The target is a DUF86 domain-containing protein from a Gammaproteobacteria bacterium.

Target sequence: MLDMLNASREAIKFVNGLTYEEFCENRMSQFAVWKSLEIVGEAASRVNIQTKETNAHIPWADIVGMRKHLVHEYFRINLLRVWETVKRDIPILVSQLETLVPPDDE

Starting design, a nanobody numbered sequentially along its chain: QVQLQESGGGLVQAGGSLRLSCTTSGLTLSEYTLSWFRQAPGEEREFVGAIYWGSDSPDYADSVKGRFTISRDNAKNTFYLQMNSLKTEDTAVYYCAAVGAFLRSLRDDPDYWGQGTQVTVSS

The predicted pose of the binder on its target:
Amino acid sequence: MLDMLNASREAIKFVNGLTYEEFCENRMSQFAVWKSLEIVGEAASRVNIQTKETNAHIPWADIVGMRKHLVHEYFRINLLRVWETVKRDIPILVSQLETLVPPDDE
Amino acid sequence: QVQLQESGGGLVQAGGSLRLSCTTSGLTLSEYTLSWFRQAPGEEREFVGAIYWGSDSPDYADSVKGRFTISRDNAKNTFYLQMNSLKTEDTAVYYCAAVGAFLRSLRDDPDYWGQGTQVTVSS
């Protein structure tokens, strides 16, 4: 779960201060976000079933499935869906994960 | 077999109030972003508002802000549209929708739709 939280926070940082138009013109930001979301999905696949069951309000199947779509859609990037994910879904996920992962020294 | 069914539509006078319900089956309501759309005759379907899968803070179209409220009751598998201060331009068929999270657009990618309920606001 810490890996999910860290990668989610990184995705937010990579779009911070950008408009959607600027994101569409910034290939470095696009690839950074793409990779961060892949890590989120991979880390979600490694969360044990008991944790997923006690947090059933988190859409675990969609998060795990996101990695599959990102890997297979290399030539068909839908930047609006990626943008909406980082601007809408990722902040919600961070909020949920912060209640589950105790704060530590950084 | 996911089903969404709107209810609560009808005829109401301008300035009045109406509450729509969307009863769902076959899904875990808390995992979805839940939205309302409307379509007046001869017009394209218009986003009204949504309540997101992990948030209690709904988002609304500018045309309905301050007048409409979205809420949900996960125990009843139902979510609602409370419509206050209704105007004649609010007359439309209202649809509920559910969309999965992540790599989805609220307008273009709803996974499930209701059949619609008519709301008519008379002057």

Every structure described below, and every gain, loss or absence of change in binding, is a computed estimate, not a laboratory measurement.

## Trial 1: W53R

The first swap replaced Trp53, in the binder's CDR2, with arginine. Trp53 packed against Pro59, Ile92 and Leu93 of the target and hydrogen-bonded to the target's Asp89. The swap was predicted to weaken binding greatly, and Trp53 was kept. The model could not place the variant reliably on the target, so there were no new contacts to read. A likely reason is that arginine, though it could pair with the acidic Asp89, is a poor substitute for a broad aromatic ring against a largely nonpolar patch.

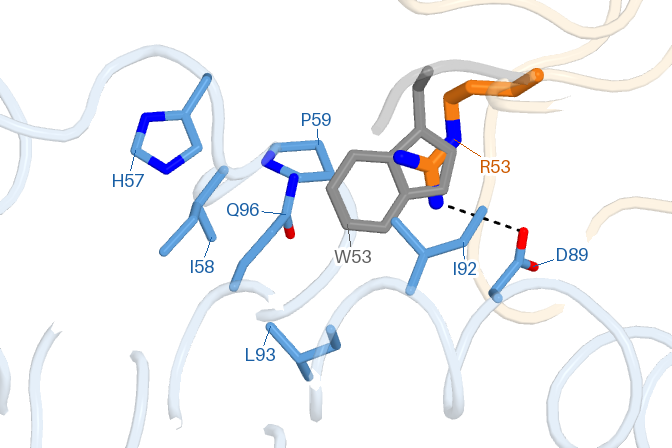
Close-up of W53R, with the old side chain in gray, the new one in orange and target residues His57, Ile58, Pro59, Asp89, Ile92, Leu93 and Gln96 in blue. Here and below, any dashes link polar atoms that lie close in one sampled model; some don't hold up in repeat predictions, and the text doesn't count them.

## Trial 2: E31L

Glu31 lies in CDR1, at the edge of the interface, where it made only slight contact with the target's Ala56, His57 and Pro59. Here it was exchanged for leucine. The swap was predicted to strengthen binding, and Leu31 was carried forward into the best design so far. The new side chain packed against His57 and Pro59. Leucine probably suits this spot because it is uncharged and nonpolar, and so loses little by resting against a proline and the face of a histidine.

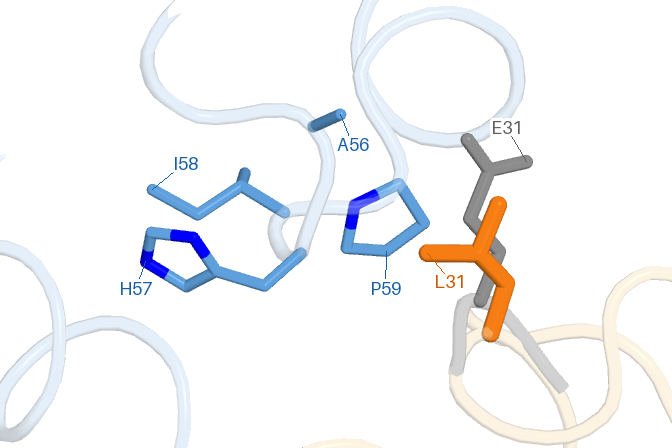
Close-up of E31L beside target residues Ala56, His57, Ile58 and Pro59.

## Trial 3: F102G

Phe102, in CDR3, reached into the target between Pro59, Ile63, Met66, Thr85, Asp89, Ile90 and Leu93, while its backbone hydrogen-bonded to Asp89. Glycine took its place in this trial. Binding was predicted to weaken greatly, and the phenylalanine stayed. No dependable placement of the variant emerged. Glycine has no side chain to fill the space left by the ring, and the loss of that nonpolar contact probably accounts for much of the result.

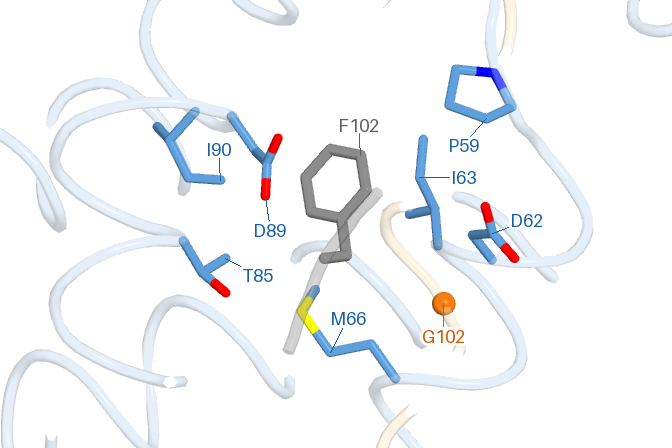
Close-up of F102G, the variant laid onto the earlier design's pose, with target residues Pro59, Asp62, Ile63, Met66, Thr85, Asp89 and Ile90.

## Trial 4: S55V

Ser55, in CDR2, packed against the target's Ile92. The swap to valine put a slightly larger, nonpolar side chain at the same point. It might look like a natural match for an isoleucine, yet it was predicted to weaken binding greatly, and Ser55 was retained. Val55 still packed against Ile92. The differences appeared in CDR3: the backbone hydrogen bonds from Leu103 to Thr85 and from Leu106 to Glu84 were lost, as was the one between Ser105 and Glu84, although Phe102 and Leu103 picked up some packing. The added bulk may have shifted the binder slightly, but the local contacts alone do not explain so large a drop.

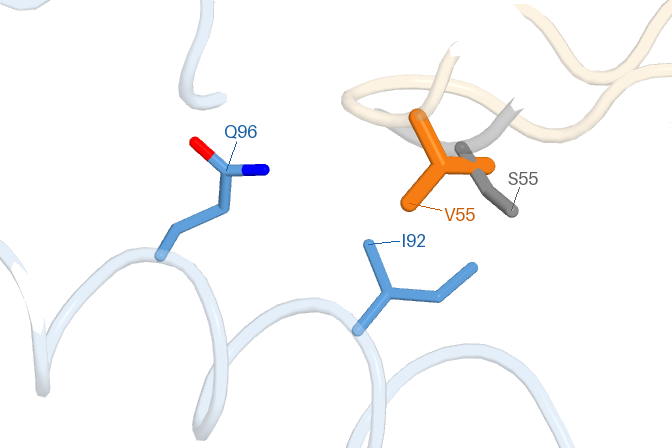
Close-up of S55V with target residues Ile92 and Gln96.

## Trial 5: D108Y

Asp108, late in CDR3, only grazed the target's Leu80. Tyrosine replaced it. This swap was predicted to strengthen binding, and Tyr108 joined Leu31 in the best design so far. The tyrosine packed against Leu80. The probable reason is simple: an aromatic ring offers a leucine far more nonpolar surface than a short, charged aspartate does.

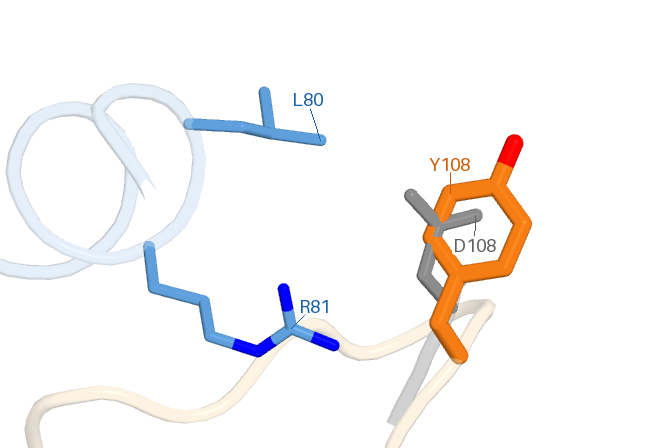
Close-up of D108Y with target residues Leu80 and Arg81.

## Trial 6: Y52D

Tyr52, in CDR2, packed against Arg88 and Ile92 of the target. Aspartate was tried in its place, setting a negative charge near the positive Arg88. The swap was predicted to weaken binding, so Tyr52 remained. Asp52 did form a salt bridge with Arg88 and still touched Ile92. Elsewhere, though, Leu106 lost its backbone hydrogen bond to Glu84 and its packing on Arg88, and Tyr108 came away from Leu80; Leu103 and Leu106 gained some packing on Arg81 and Leu80. It seems that the new charge pairing did not make up for the lost ring and the disturbed CDR3.

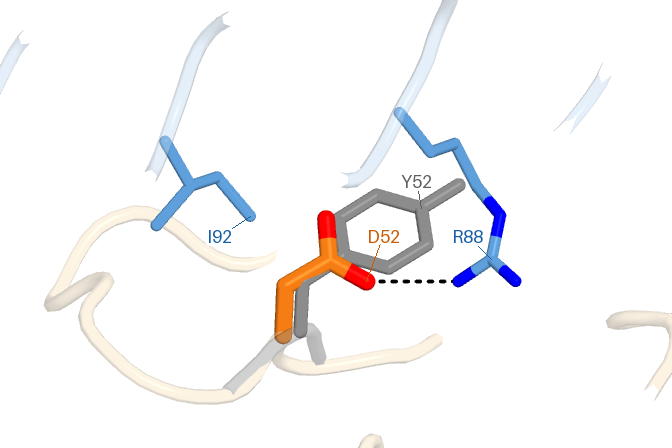
Close-up of Y52D with target residues Arg88 and Ile92.

## Trial 7: L103F

Leu103, in CDR3, sat in a nonpolar pocket formed by the target's Met66, Leu70 and Val82, and its backbone hydrogen-bonded to Thr85. Phenylalanine, also nonpolar but larger, was put there. Binding was predicted to weaken greatly, and Leu103 was kept. The variant had no reliable modelled position, so its contacts cannot be described. Since polarity hardly changed, the extra size is the likelier difficulty in this version of the design.

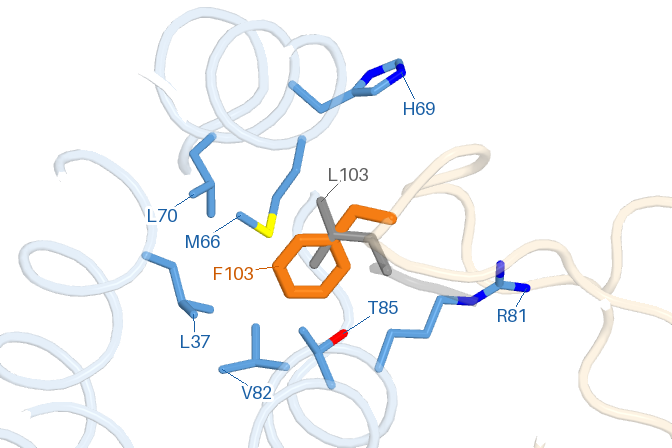
Close-up of L103F with target residues Leu37, Met66, His69, Leu70, Arg81, Val82 and Thr85.

## Trial 8: L103R

The same leucine, with the same contacts to Met66, Leu70, Val82 and Thr85, was next exchanged for arginine. This too was predicted to weaken binding greatly, and the best design so far was left as it was. Again the model gave no trustworthy placement. Arginine is both long and positively charged, and burying that charge among nonpolar side chains would be expected to be costly.

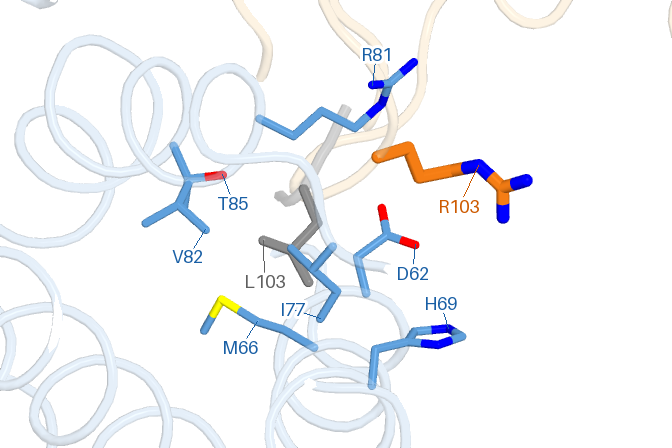
Close-up of L103R, the variant laid onto the earlier design's pose, with target residues Asp62, Met66, His69, Ile77, Arg81, Val82 and Thr85.

## Trial 9: F102I

This trial returned to Phe102, which packed against the target's Pro59, Ile63, Met66, Thr85, Asp89 and Leu93 and held Asp89 through its backbone. Isoleucine kept the nonpolar character but not the ring. The swap was predicted to weaken binding greatly, and Phe102 stayed in place. No firm pose was found for the variant. Taken with the glycine trial, this suggests that being nonpolar is not enough here, and that the size and flat shape of the aromatic ring matter.

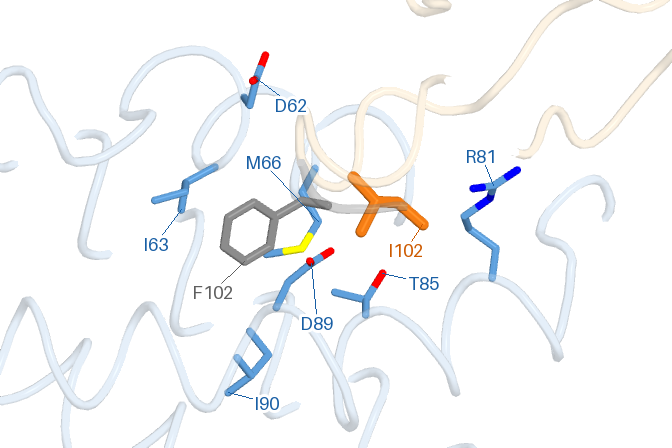
Close-up of F102I with target residues Asp62, Ile63, Met66, Arg81, Thr85, Asp89 and Ile90.

## Trial 10: L103D

Aspartate was then tested at position 103, in place of the leucine that packed on Met66, Leu70 and Val82 and hydrogen-bonded through its backbone to Thr85. Binding was predicted to weaken greatly, and the leucine was kept once more. Asp103 held no lasting contact with the target. Leu106 also lost its hold on Glu84 and Arg88, and Tyr108 its packing on Leu80, while Ala101 gained contact with Pro59. A negative charge is unlikely to settle in a nonpolar pocket, which fits the loss of contact.

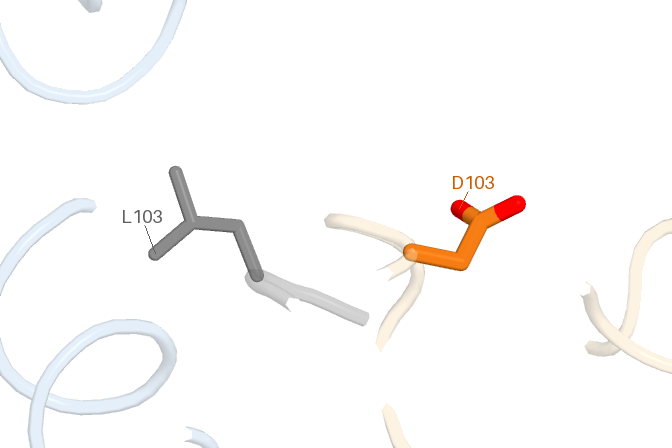
Close-up of L103D, with the old binder laid onto the new pose and no target residue close enough to be drawn.

## Trial 11: A101H

Ala101, in CDR3, met the target through a backbone hydrogen bond to Asp62. Histidine, a much bulkier and more polar residue, replaced it. The swap was predicted to weaken binding greatly, and Ala101 was retained. His101 preserved the backbone hydrogen bond, and Phe102 gained packing on Asp62, while Leu31 lost contact with Pro59 and Trp53 lost packing on Asp89. These modest changes do not account for the size of the drop; crowding by the larger side chain is possible, but the contacts do not show it.

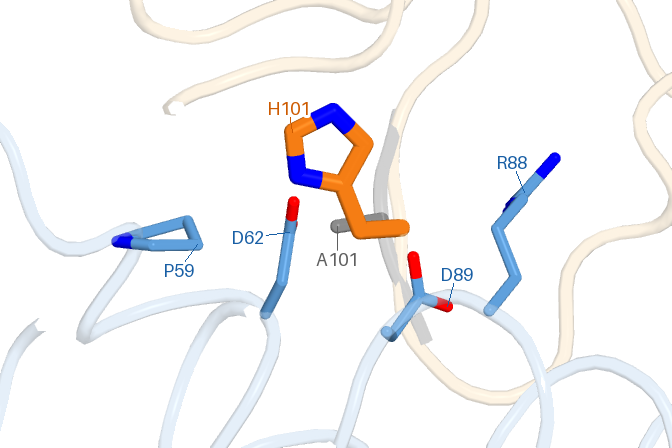
Close-up of A101H with target residues Pro59, Asp62, Arg88 and Asp89.

## Trial 12: S105G

Ser105, in CDR3, packed against the target's Arg81. Replacing it with glycine removed the side chain. The swap was predicted to weaken binding, and Ser105 stayed. Gly105 hardly met Arg81. Nearby, Leu106 lost its backbone hydrogen bond to Glu84 and its packing on Arg88, and Phe102 lost contact with Thr85, against some new packing by Phe102, Leu103 and Leu106. Glycine is also more flexible than serine, so a less settled loop may have contributed.

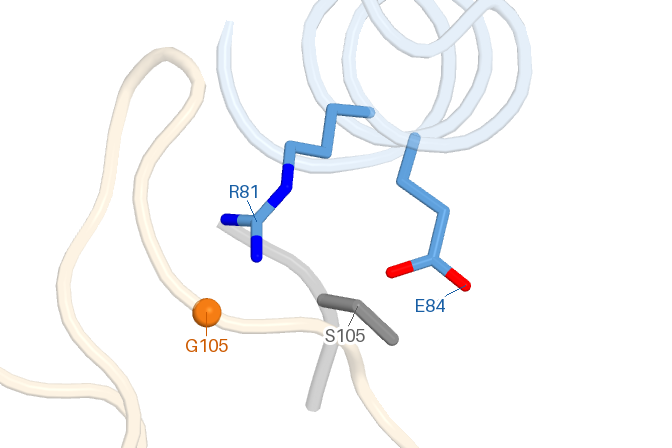
Close-up of S105G with target residues Arg81 and Glu84.

## Trial 13: L106T

Leu106, in CDR3, packed on the target's Arg88 and hydrogen-bonded through its backbone to Glu84. Threonine, smaller and more polar, was tried here. The swap was predicted to leave binding essentially unchanged, and Leu106 was kept. Thr106 retained the backbone hydrogen bond but not the packing on Arg88. That packing therefore probably contributed little.

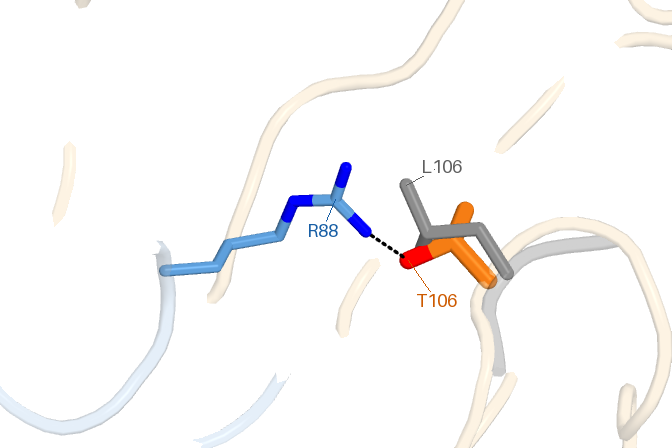
Close-up of L106T with target residue Arg88.

## Trial 14: G100R

Gly100, near the start of CDR3, only brushed the target's Asp62. Arginine was introduced in its place. The swap was predicted to strengthen binding, and Arg100 joined Leu31 and Tyr108 in the best design so far. Arg100 packed on Asp62 and formed a salt bridge with it. In exchange, Ala101 lost its backbone hydrogen bond to Asp62 and Trp53 its packing on Asp89. The pairing of opposite charges probably outweighed those losses.

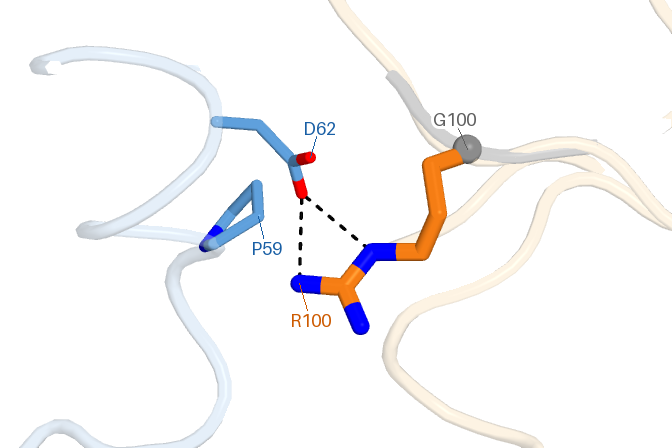
Close-up of G100R with target residues Pro59 and Asp62.

## Trial 15: S105T

In the updated design, Ser105 hydrogen-bonded to the target's Glu84. Threonine keeps the hydroxyl group and adds a methyl. The swap was predicted to make no real difference to binding, and Ser105 remained. Thr105 packed on Leu80, Arg81 and Glu84, but the hydrogen bond was no longer seen. The added packing may simply have offset its loss.

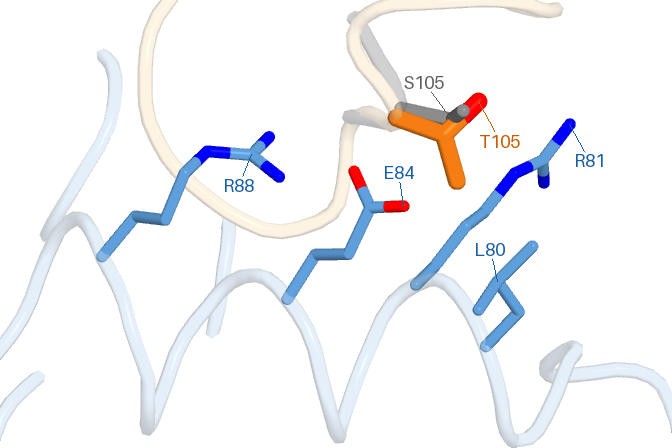
Close-up of S105T with target residues Leu80, Arg81, Glu84 and Arg88.

## Trial 16: L103F

Phenylalanine was tried again at position 103, now with Arg100 present. Leu103 packed on the target's Met66, Leu70, Ile77 and Val82, with its backbone hydrogen-bonded to Thr85. This time the swap was predicted to leave binding about the same, and Leu103 was kept. Phe103 packed on Met66, His69, Leu70, Asn78, Arg81 and Val82 and preserved the backbone hydrogen bond, while Phe102 gained packing on Asp62. Arg100 may have helped to steady the loop enough to admit the larger ring, though the contacts do not prove it.

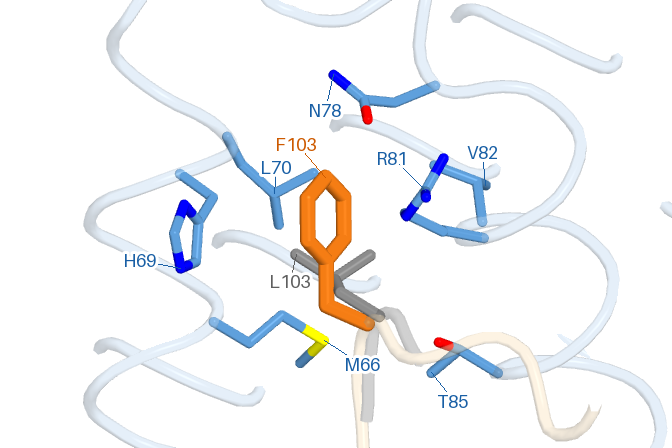
Close-up of L103F in the design carrying Arg100, with target residues Met66, His69, Leu70, Asn78, Arg81, Val82 and Thr85.

## Trial 17: D109T

Asp109, at the end of CDR3, packed on the target's Arg81 and formed a salt bridge with it. Threonine replaced it. The swap was predicted to weaken binding greatly, and Asp109 was retained. The variant could not be placed with any assurance. Threonine carries no charge to pair with Arg81, and the lost salt bridge is the likeliest reason.

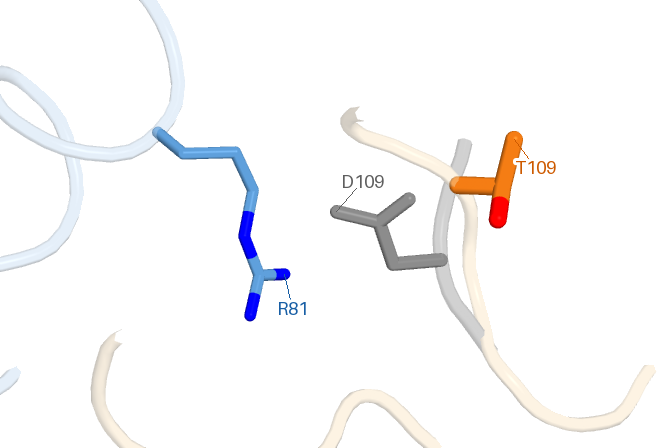
Close-up of D109T with target residue Arg81.

## The best design overall

The best design overall was the one reached with G100R. It carries E31L/G100R/D108Y and is predicted to bind far more strongly than the starting design.

Final design: QVQLQESGGGLVQAGGSLRLSCTTSGLTLSLYTLSWFRQAPGEEREFVGAIYWGSDSPDYADSVKGRFTISRDNAKNTFYLQMNSLKTEDTAVYYCAAVRAFLRSLRYDPDYWGQGTQVTVSS

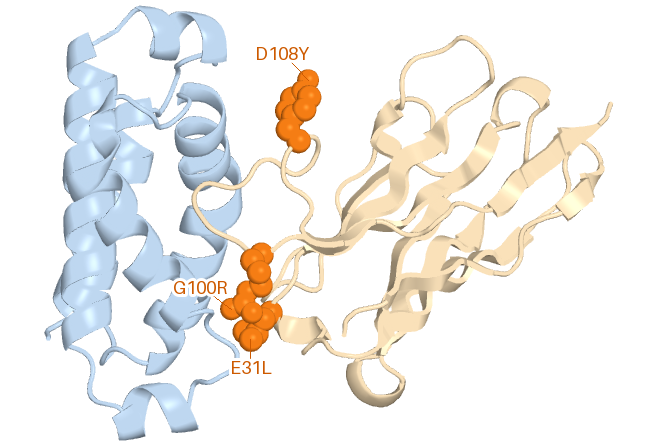
The whole final complex, with the target in pale blue, the binder in pale orange and the side chains that differ from the start shown as orange spheres.

## What this target wants from a binder

The predictions favor a nonpolar core ringed by well-placed charges. At the core, Phe102 fills the space around Pro59, Ile63, Met66 and Leu93 of the target; neither glycine nor isoleucine was predicted to replace it, so an aromatic ring is favored. Leu103 fills the neighboring pocket of Met66, Leu70 and Val82. Charged side chains are best avoided there, and phenylalanine was predicted to be tolerated only once Arg100 was present. In CDR2, Trp53 and Tyr52 favor aromatic side chains over the charged ones tried, even where a charge could find a partner on the target.

Around this core, the predictions favor a positive residue at position 100 to meet Asp62 and a negative one at 109 to meet Arg81. They also favor nonpolar or aromatic side chains in place of acidic ones at the edges: leucine at 31 against His57 and Pro59, and tyrosine at 108 against Leu80.

Small residues are favored at 55 and 101, where valine and histidine respectively were predicted to do serious harm that the contacts only partly explain. Position 105 favors a small hydroxyl-bearing side chain, serine or threonine, over glycine. Position 106 appears more forgiving, at least of threonine, which kept the backbone hydrogen bond to Glu84.